# Substitutions in a nanobody directed at a cyclophilin TM1367-like protein

The target is a cyclophilin TM1367-like domain-containing protein from the TACK group.

Target sequence: MKRLRVYTKATGFVEIELLYDRNPKTVNAVLRVLPIESMALRWGDEVYFEVPVYIEKENAQEIVEKGDVAYWDTGHCICIFFGPTPATMRDEIRAAEPVNVFGRVIGDPEVFRRVRSGDKIRLELVRS

Starting nanobody, numbered sequentially along the chain: EVQLVESGGGLVQAGGSLRLSCVASGIDISLDTIAWYRQPPGNERDWVATILSRVSIYADSVKGRFTVSRDNAKNTLYLQMNSLEPEDTATYYCWDFSNEIWGQGTLVTVSS

The two are predicted to dock like this:
Amino acid sequence: MKRLRVYTKATGFVEIELLYDRNPKTVNAVLRVLPIESMALRWGDEVYFEVPVYIEKENAQEIVEKGDVAYWDTGHCICIFFGPTPATMRDEIRAAEPVNVFGRVIGDPEVFRRVRSGDKIRLELVRS
Amino acid sequence: EVQLVESGGGLVQAGGSLRLSCVASGIDISLDTIAWYRQPPGNERDWVATILSRVSIYADSVKGRFTVSRDNAKNTLYLQMNSLEPEDTATYYCWDFSNEIWGQGTLVTVSS
């Protein structure tokens, strides 16, 4: 079973399990462009970064869970959610628009709170 | 030192328009995420609008009426507010996600 890992200086390596059954086209599109190097940005308890992926909404959802990793088609970004965003209304985690959830952080997603806008971010395939 | 300075608030009749400005110094707004928030009297601050990367996003309550934009050469974020309603009455603030800094705010009062 394939896993990804994301690296920043603030977090070190963090592994991501792929949720192939949810958004398989999105998983495949991301895999085709690895490794990705980009620049992290913050939006509340979300880290997002531009990626060279150009697909549309698949099984997109607006309400996500802590640790979800998703693709936002309008901005061509991968998003990592670890808590409320500015769009959050109550005890939910709400994306700016419906997103294709394709992964889940393995371990404690709170580590992404250490990431600042401007931090380099790298996403790559982990081989076992 | 990072500073955000809002301006353009005032008293306006319902149905009217205002344009708010948020001038940033000490940062480059093209390299950061800066958002508009508002605080109605006696309430908490609510998110209004943000430019994420190159896409403008809005709270449901303002979609179709408000437009966020930026001028990178002037290091300024704008909020064009049209079809104003009394419930838009609030102090409007900029927030910088990287530095966690608020501006001082600008008061908008919409009368019926």
């Amino acid at each position: 079973m394939k896993r990804l890992r994301v690296y920043t200086k603030a977090t070190g390596f963090v592994e991501i399990e792929l949720l192939y059954d949810r958004n398989p086209k999105t998983v495949n599109a991301v895999l085709r462009v690895l490794p990705i190097e980009s620049m992290a940005l913050r939006w509340g308890d979300e880290v997002y970064f531009e990626v060279p992926v150009y697909i549309e909404k698949e099984n997109a959802q607006e309400i996500v869970e802590k640790g979800d990793v998703a693709y936002w088609d309008t901005g061509h970004c991968i998003c990592i959610f670890f808590g409320p965003t500015p769009a959050t209304m109550r005890d939910e985690i709400r994306a700016a628009e419906p997103v294709n959830v394709f992964g889940r952080v393995i371990g404690d997603p709170e580590v992404f709170r250490r990431v600042r806008s401007g931090d380099k971010i790298r996403l790559e395939l982990v081989r076992s | 030192e990072v500073q955000l300075v809002e301006s353009g608030g005032g008293l306006v009749q319902a149905g009217g328009s205002l344009r708010l400005s948020c001038v940033a110094s000490g940062i480059d707004i093209s390299l950061d995420t800066i958002a508009w928030y508002r605080q109605p009297p006696g309430n908490e601050r609510d998110w209004v609008a943000t430019i994420l990367s190159r896409v403008s996003i809005y709270a449901d309550s303002v979609k179709g009426r408000f437009t966020v934009s930026r001028d990178n050469a002037k290091n300024t974020l704008y909020l064009q507010m049209n079809s104003l309603e009394p419930e838009d009455t609030a102090t409007y603030y900029c927030w910088d996600f990287s530095n966690e800094i608020w501006g001082q705010g600008t008061l908008v009062t919409v009368s019926s």

Nothing here rests on measurement: all structures and outcomes are computed predictions.

## Round 1: S to G at position 98

Binder S98, in CDR3, hydrogen-bonds to target S117. As a result of its substitution by glycine, predicted affinity increases, and the variant becomes the current lead. G98 only grazes target R116 and S117, so direct contacts do not explain the gain. Glycine may let the loop settle more comfortably.

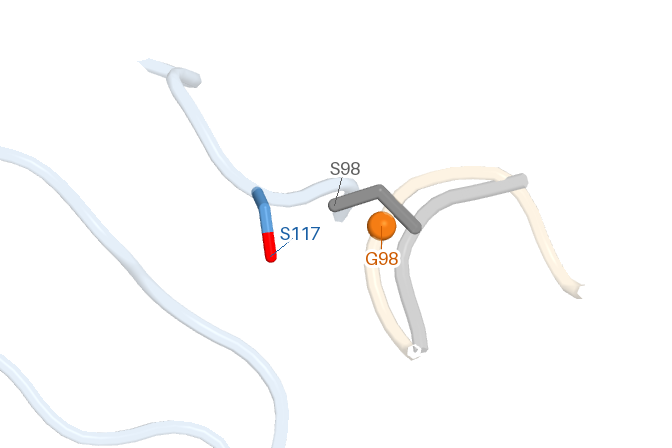
S to G at position 98 beside target S117, with the old side chain in gray, the new in orange and target residues in blue. In every panel, a dashed line is a polar contact in that particular model; the text follows the consensus of the predictions, so the two can differ.

## Round 2: I to L at position 57

Binder I57, in CDR2, rests against target W43 and A96. Leucine here is predicted to strongly disfavor binding, and isoleucine stays. L57 keeps target A96 but trades W43 for W72 and E97. Since the two residues are isomers, shape is the likely cause: branching next to the backbone may suit this site.

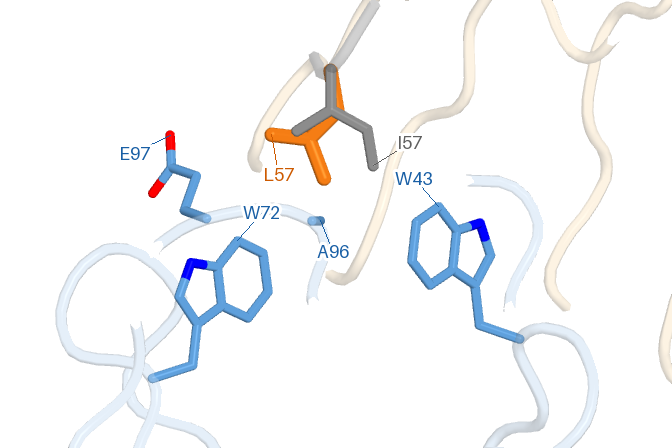
I to L at position 57, with target W43, W72, A96 and E97.

## Round 3: D to N at position 32

Binder D32, in CDR1, makes only glancing contact with target L41 and S117. Computationally, the binder carrying asparagine binds far less well than the current lead and is set aside. N32 makes the same faint contacts, which leaves the loss unexplained. Removing a negative charge may matter in this sequence background.

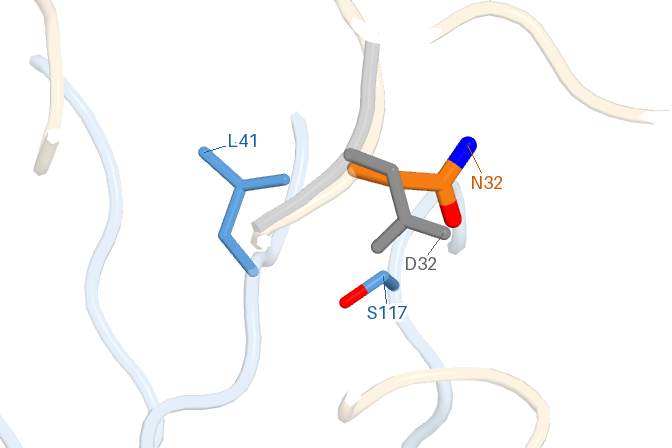
D to N at position 32, with target L41 and S117.

## Round 4: T to F at position 50

Binder T50, in CDR2, hydrogen-bonds to target W43. In the phenylalanine variant, the modelled interaction is greatly weakened, so threonine remains.

F50 lies against target W43 and P86 without the hydrogen bond, while binder framework residue W47 loses its hold on target W43, P86 and A87. The new ring probably displaces W47, a cost that added contacts from binder T33 and S53 do not repay.

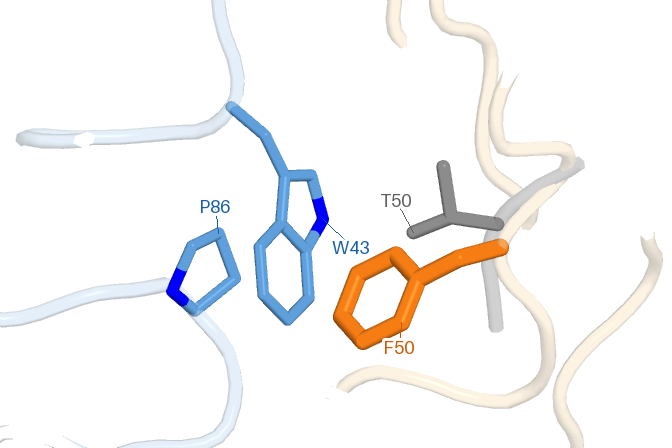
T to F at position 50, with target W43 and P86.

## Round 5: G to A at position 98

Binder G98 sits at the fringe of target R116 and S117. Following substitution by alanine, the nanobody is expected to bind much less tightly, and glycine is kept. A98 just brushes target S117. Its methyl group may restrict the loop while offering no polar interaction in return.

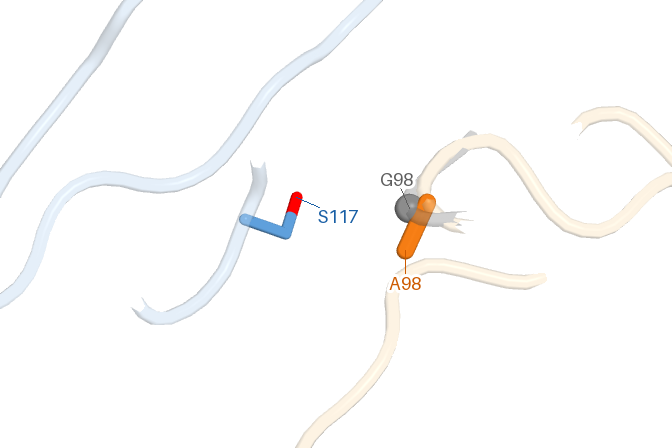
G to A at position 98, with target S117.

## Round 6: D to Y at position 32 and F to Y at position 97

Binder D32 skims target L41 and S117, while F97, in CDR3, lies against target R42, W43, G44 and P86. With tyrosine at both positions, predicted affinity falls sharply, and neither is adopted. The variant cannot be placed reliably on the target, so its contacts are unknown. Either the bulk at position 32 or the hydroxyl at position 97 could be responsible.

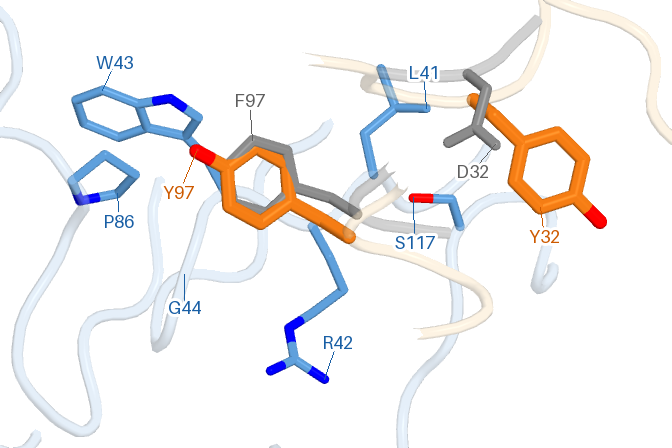
D to Y at position 32 and F to Y at position 97, with target L41, R42, W43, G44, P86 and S117.

## Round 7: D to L at position 32

Leucine alone now replaces binder D32, at the margin of target L41 and S117. This substitution strongly disfavors predicted binding, and the current lead stands. No dependable bound arrangement emerges to explain why, although the position may need a small polar residue.

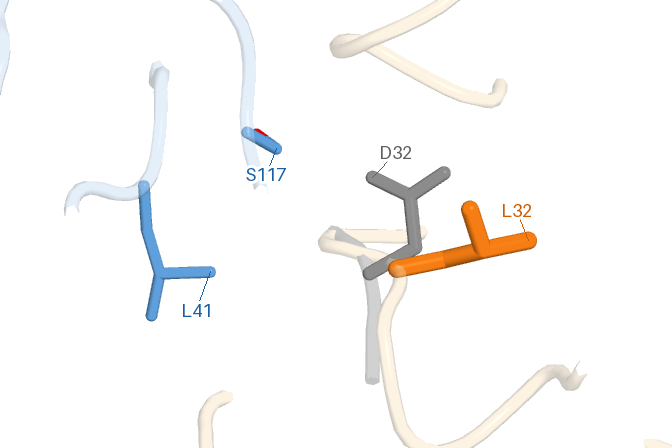
D to L at position 32, with target L41 and S117.

## Round 8: S to L at position 53

Binder S53, in CDR2, hydrogen-bonds to target E50. Computationally, the binder carrying leucine binds more favorably than the current lead and replaces it. L53 gives up the hydrogen bond and nestles against target L41, Y48 and E50. Nonpolar contact probably serves this patch better than a hydrogen bond for which water can compete.

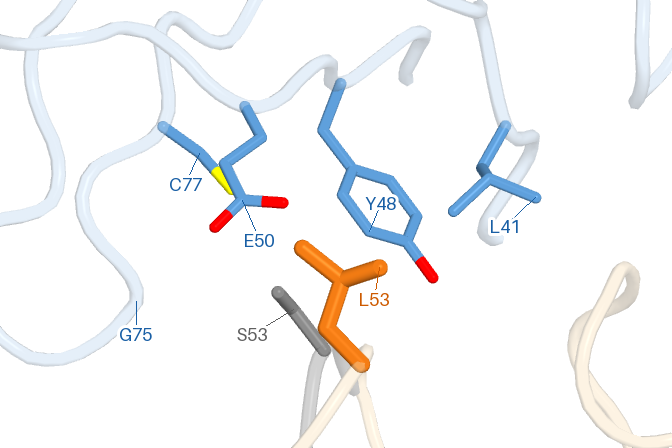
S to L at position 53, with target L41, Y48, E50, G75 and C77.

## Round 9: L to R at position 52 and G to N at position 98

Binder L52, in CDR2, sits among target W43, Y48 and W72, while G98 hardly reaches target R116 and S117. In the double variant, the predicted interaction is strengthened, and both substitutions are carried forward.

R52 keeps the aromatic contacts, adds target A96 and forms a salt bridge with target E46. Arginine plausibly fits because its long stem can lie along the rings while its charged tip reaches the carboxylate. N98 settles against target R116 and S117 and hydrogen-bonds to the S117 backbone. Meanwhile, binder D32 loses a hydrogen bond that it made to target S117 in the preceding lead, and binder F97 leaves target R42. Neither substitution can be credited separately.

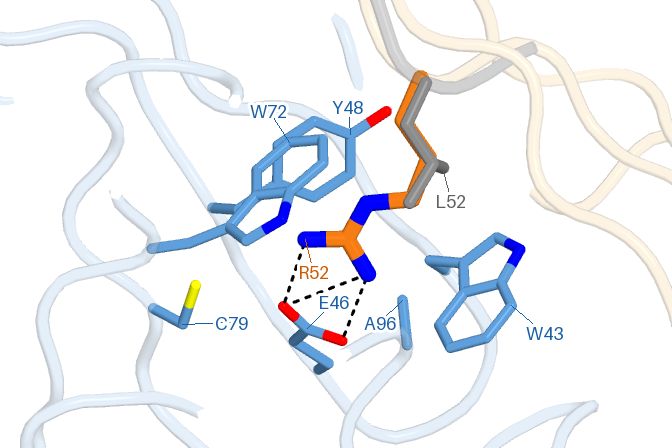
L to R at position 52, with target W43, E46, Y48, W72, C79 and A96.

## Round 10: N to D at position 99

Binder N99, in CDR3, has no persistent contact with the target. Following substitution by aspartate, the nanobody is expected to bind about as tightly as the current lead, which is retained.

D99 forms a salt bridge with target R116, the binder's N98 backbone hydrogen-bonds to the same arginine, and binder I57 shifts from target W43 to E97. However, binder T33 loses its hydrogen bonds to target R42 and Y48, so gains and losses may cancel.

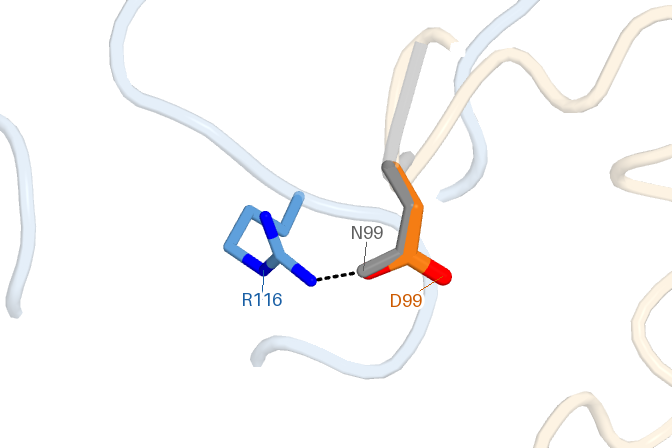
N to D at position 99, with target R116.

## Round 11: T to A at position 50

In the current lead, binder T50 both hydrogen-bonds to target W43 and presses against it. As a result of the change to alanine, predicted affinity decreases, and threonine stays.

A50 scarcely reaches target W43. Binder I57 also loses target A96, and binder N98 exchanges packing against target R116 for a backbone hydrogen bond. Together with round 4, this suggests that position 50 needs a compact hydrogen-bonding side chain.

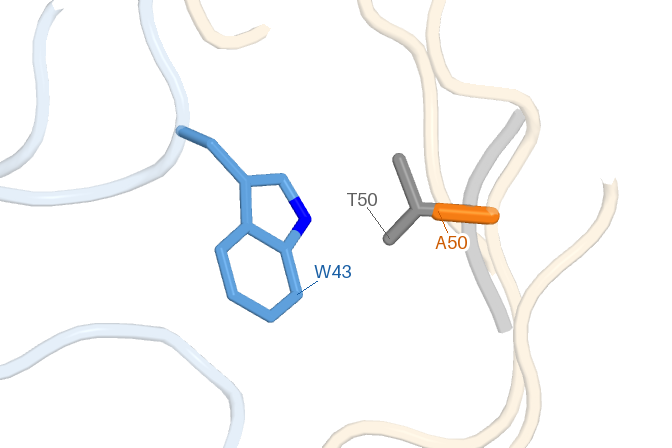
T to A at position 50, with target W43.

## Round 12: D to N at position 32 and N to D at position 99

Binder D32 lightly touches target S117, and binder N99 has no stable target partner. The paired substitutions have a neutral influence on predicted binding and are not adopted.

N32 still grazes target S117, D99 only brushes target R116, and the binder's N98 backbone gains a hydrogen bond to that arginine. The contacts do not explain why N32 is tolerated here but costly in round 3. D99 may compensate by restoring net charge, or the substitutions adopted since then may make the interface more forgiving.

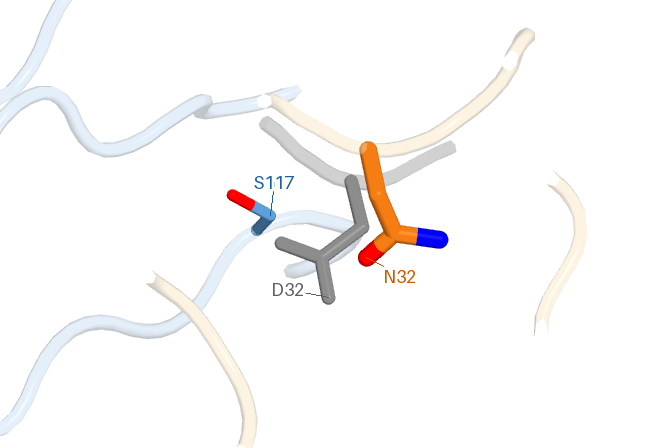
D to N at position 32, with target S117.

## Round 13: S to P at position 56

Binder S56, in CDR2, makes no lasting target contact. In the proline variant, the modelled interaction is preserved, and the current lead is unchanged. P56 likewise has no steady partner, while binder L53 loses target Y48 and binder I57 moves from target W43 to E97. The loop appears to absorb the stiffer backbone through minor repacking.

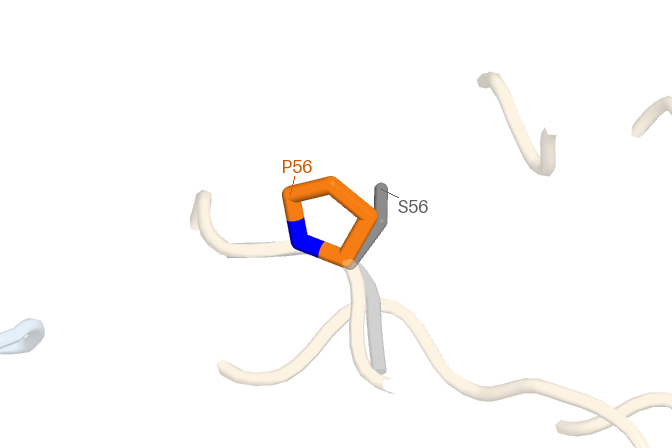
S to P at position 56, with no target residue near enough to be drawn.

## Round 14: T to Q at position 33 and R to F at position 52

Binder T33, in CDR1, hydrogen-bonds to target Y48 and the backbone of target R42. Binder R52 contacts target W43, Y48, W72 and A96 and pairs with E46. Following both substitutions, the nanobody is expected to bind far less tightly, and neither is kept.

Q33 preserves the hydrogen bonds and adds packing against target W43 and Y48, whereas F52 retains only target Y48 and W72. A rigid ring may fit poorly among the target's aromatics, or the longer glutamine may crowd them; the two effects cannot be separated.

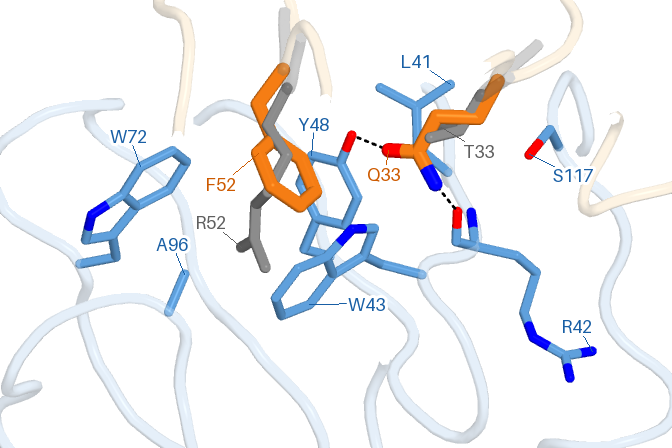
T to Q at position 33 and R to F at position 52, with target L41, R42, W43, Y48, W72, A96 and S117.

## Round 15: R to L at position 52 and I to V at position 57

Binder R52 spans the target's aromatic cluster, A96 and E46, while binder I57 touches target W43 and A96. With leucine and valine in their places, predicted affinity holds, and the current lead stays.

L52 contacts target W43, Y48 and W72 without a salt bridge, and V57 keeps only target A96. Unless valine is compensating, the salt bridge is dispensable, which cautions against crediting arginine for round 9. Valine also shares the branching of isoleucine, which may distinguish it from the leucine of round 2.

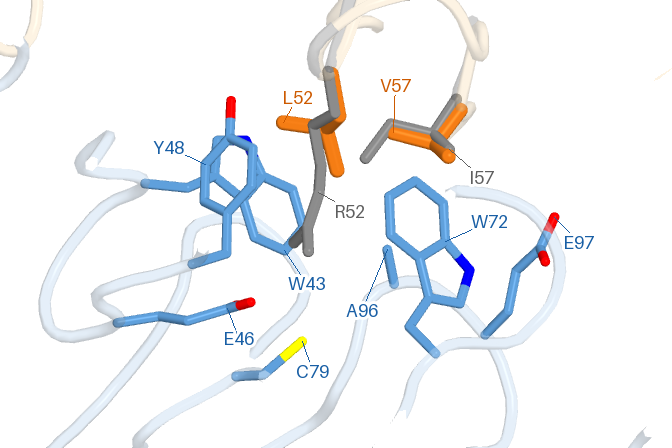
R to L at position 52 and I to V at position 57, with target W43, E46, Y48, W72, C79, A96 and E97.

## Round 16: L to V at position 53

Binder L53 lies against target L41, Y48 and E50. Valine here has a neutral influence on predicted binding, and leucine is retained. V53 packs only against target E50, suggesting that the gain in round 8 owes more to nonpolar character than to reaching target L41 and Y48.

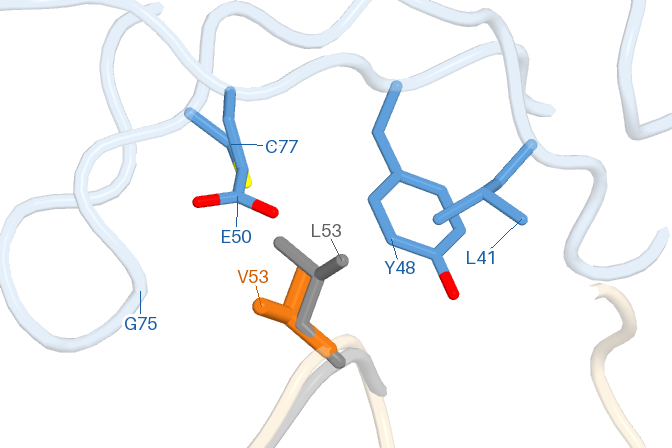
L to V at position 53, with target L41, Y48, E50, G75 and C77.

## The final design and what the target favors

The best design is the lead from round 9, predicted with a confident interface to bind far better than the starting nanobody. Its net substitutions are L to R at position 52, S to L at position 53 and S to N at position 98.

Final sequence: EVQLVESGGGLVQAGGSLRLSCVASGIDISLDTIAWYRQPPGNERDWVATIRLRVSIYADSVKGRFTVSRDNAKNTLYLQMNSLEPEDTATYYCWDFNNEIWGQGTLVTVSS

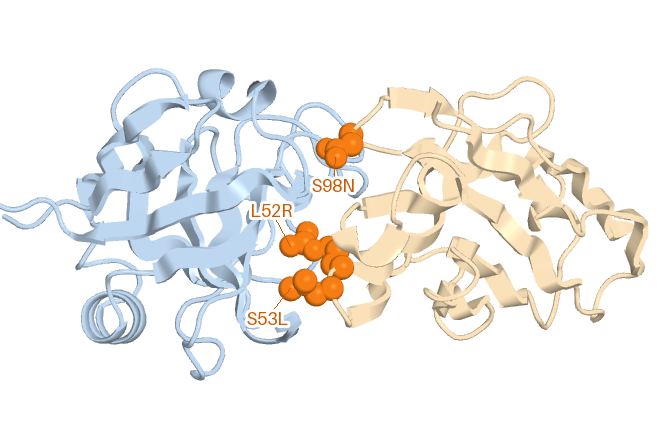
The final complex, with the target in pale blue, the binder in pale orange and side chains that differ from the start as orange spheres.

The predictions favor a binder that surrounds target W43, using aromatic W47 and F97, a small hydrogen-bonding T50 and a β-branched aliphatic residue at position 57. Binder position 52 suits arginine or leucine lying across target W43, Y48 and W72, and position 53 suits leucine or valine. At position 98, glycine is preferred to serine or alanine, while asparagine, tested only alongside other substitutions, reaches the target backbone. The modelled interface is completed by binder T33 hydrogen-bonding to target R42 and Y48, binder R54 pairing with target E50, and binder V55 resting on target W72 and T74.

The predictions argue against phenylalanine or alanine at binder position 50, leucine at 57, alanine at 98, and glutamine at 33 combined with phenylalanine at 52. They also favor keeping aspartate at position 32 despite its sparse contacts, avoiding leucine there or tyrosine at both 32 and 97.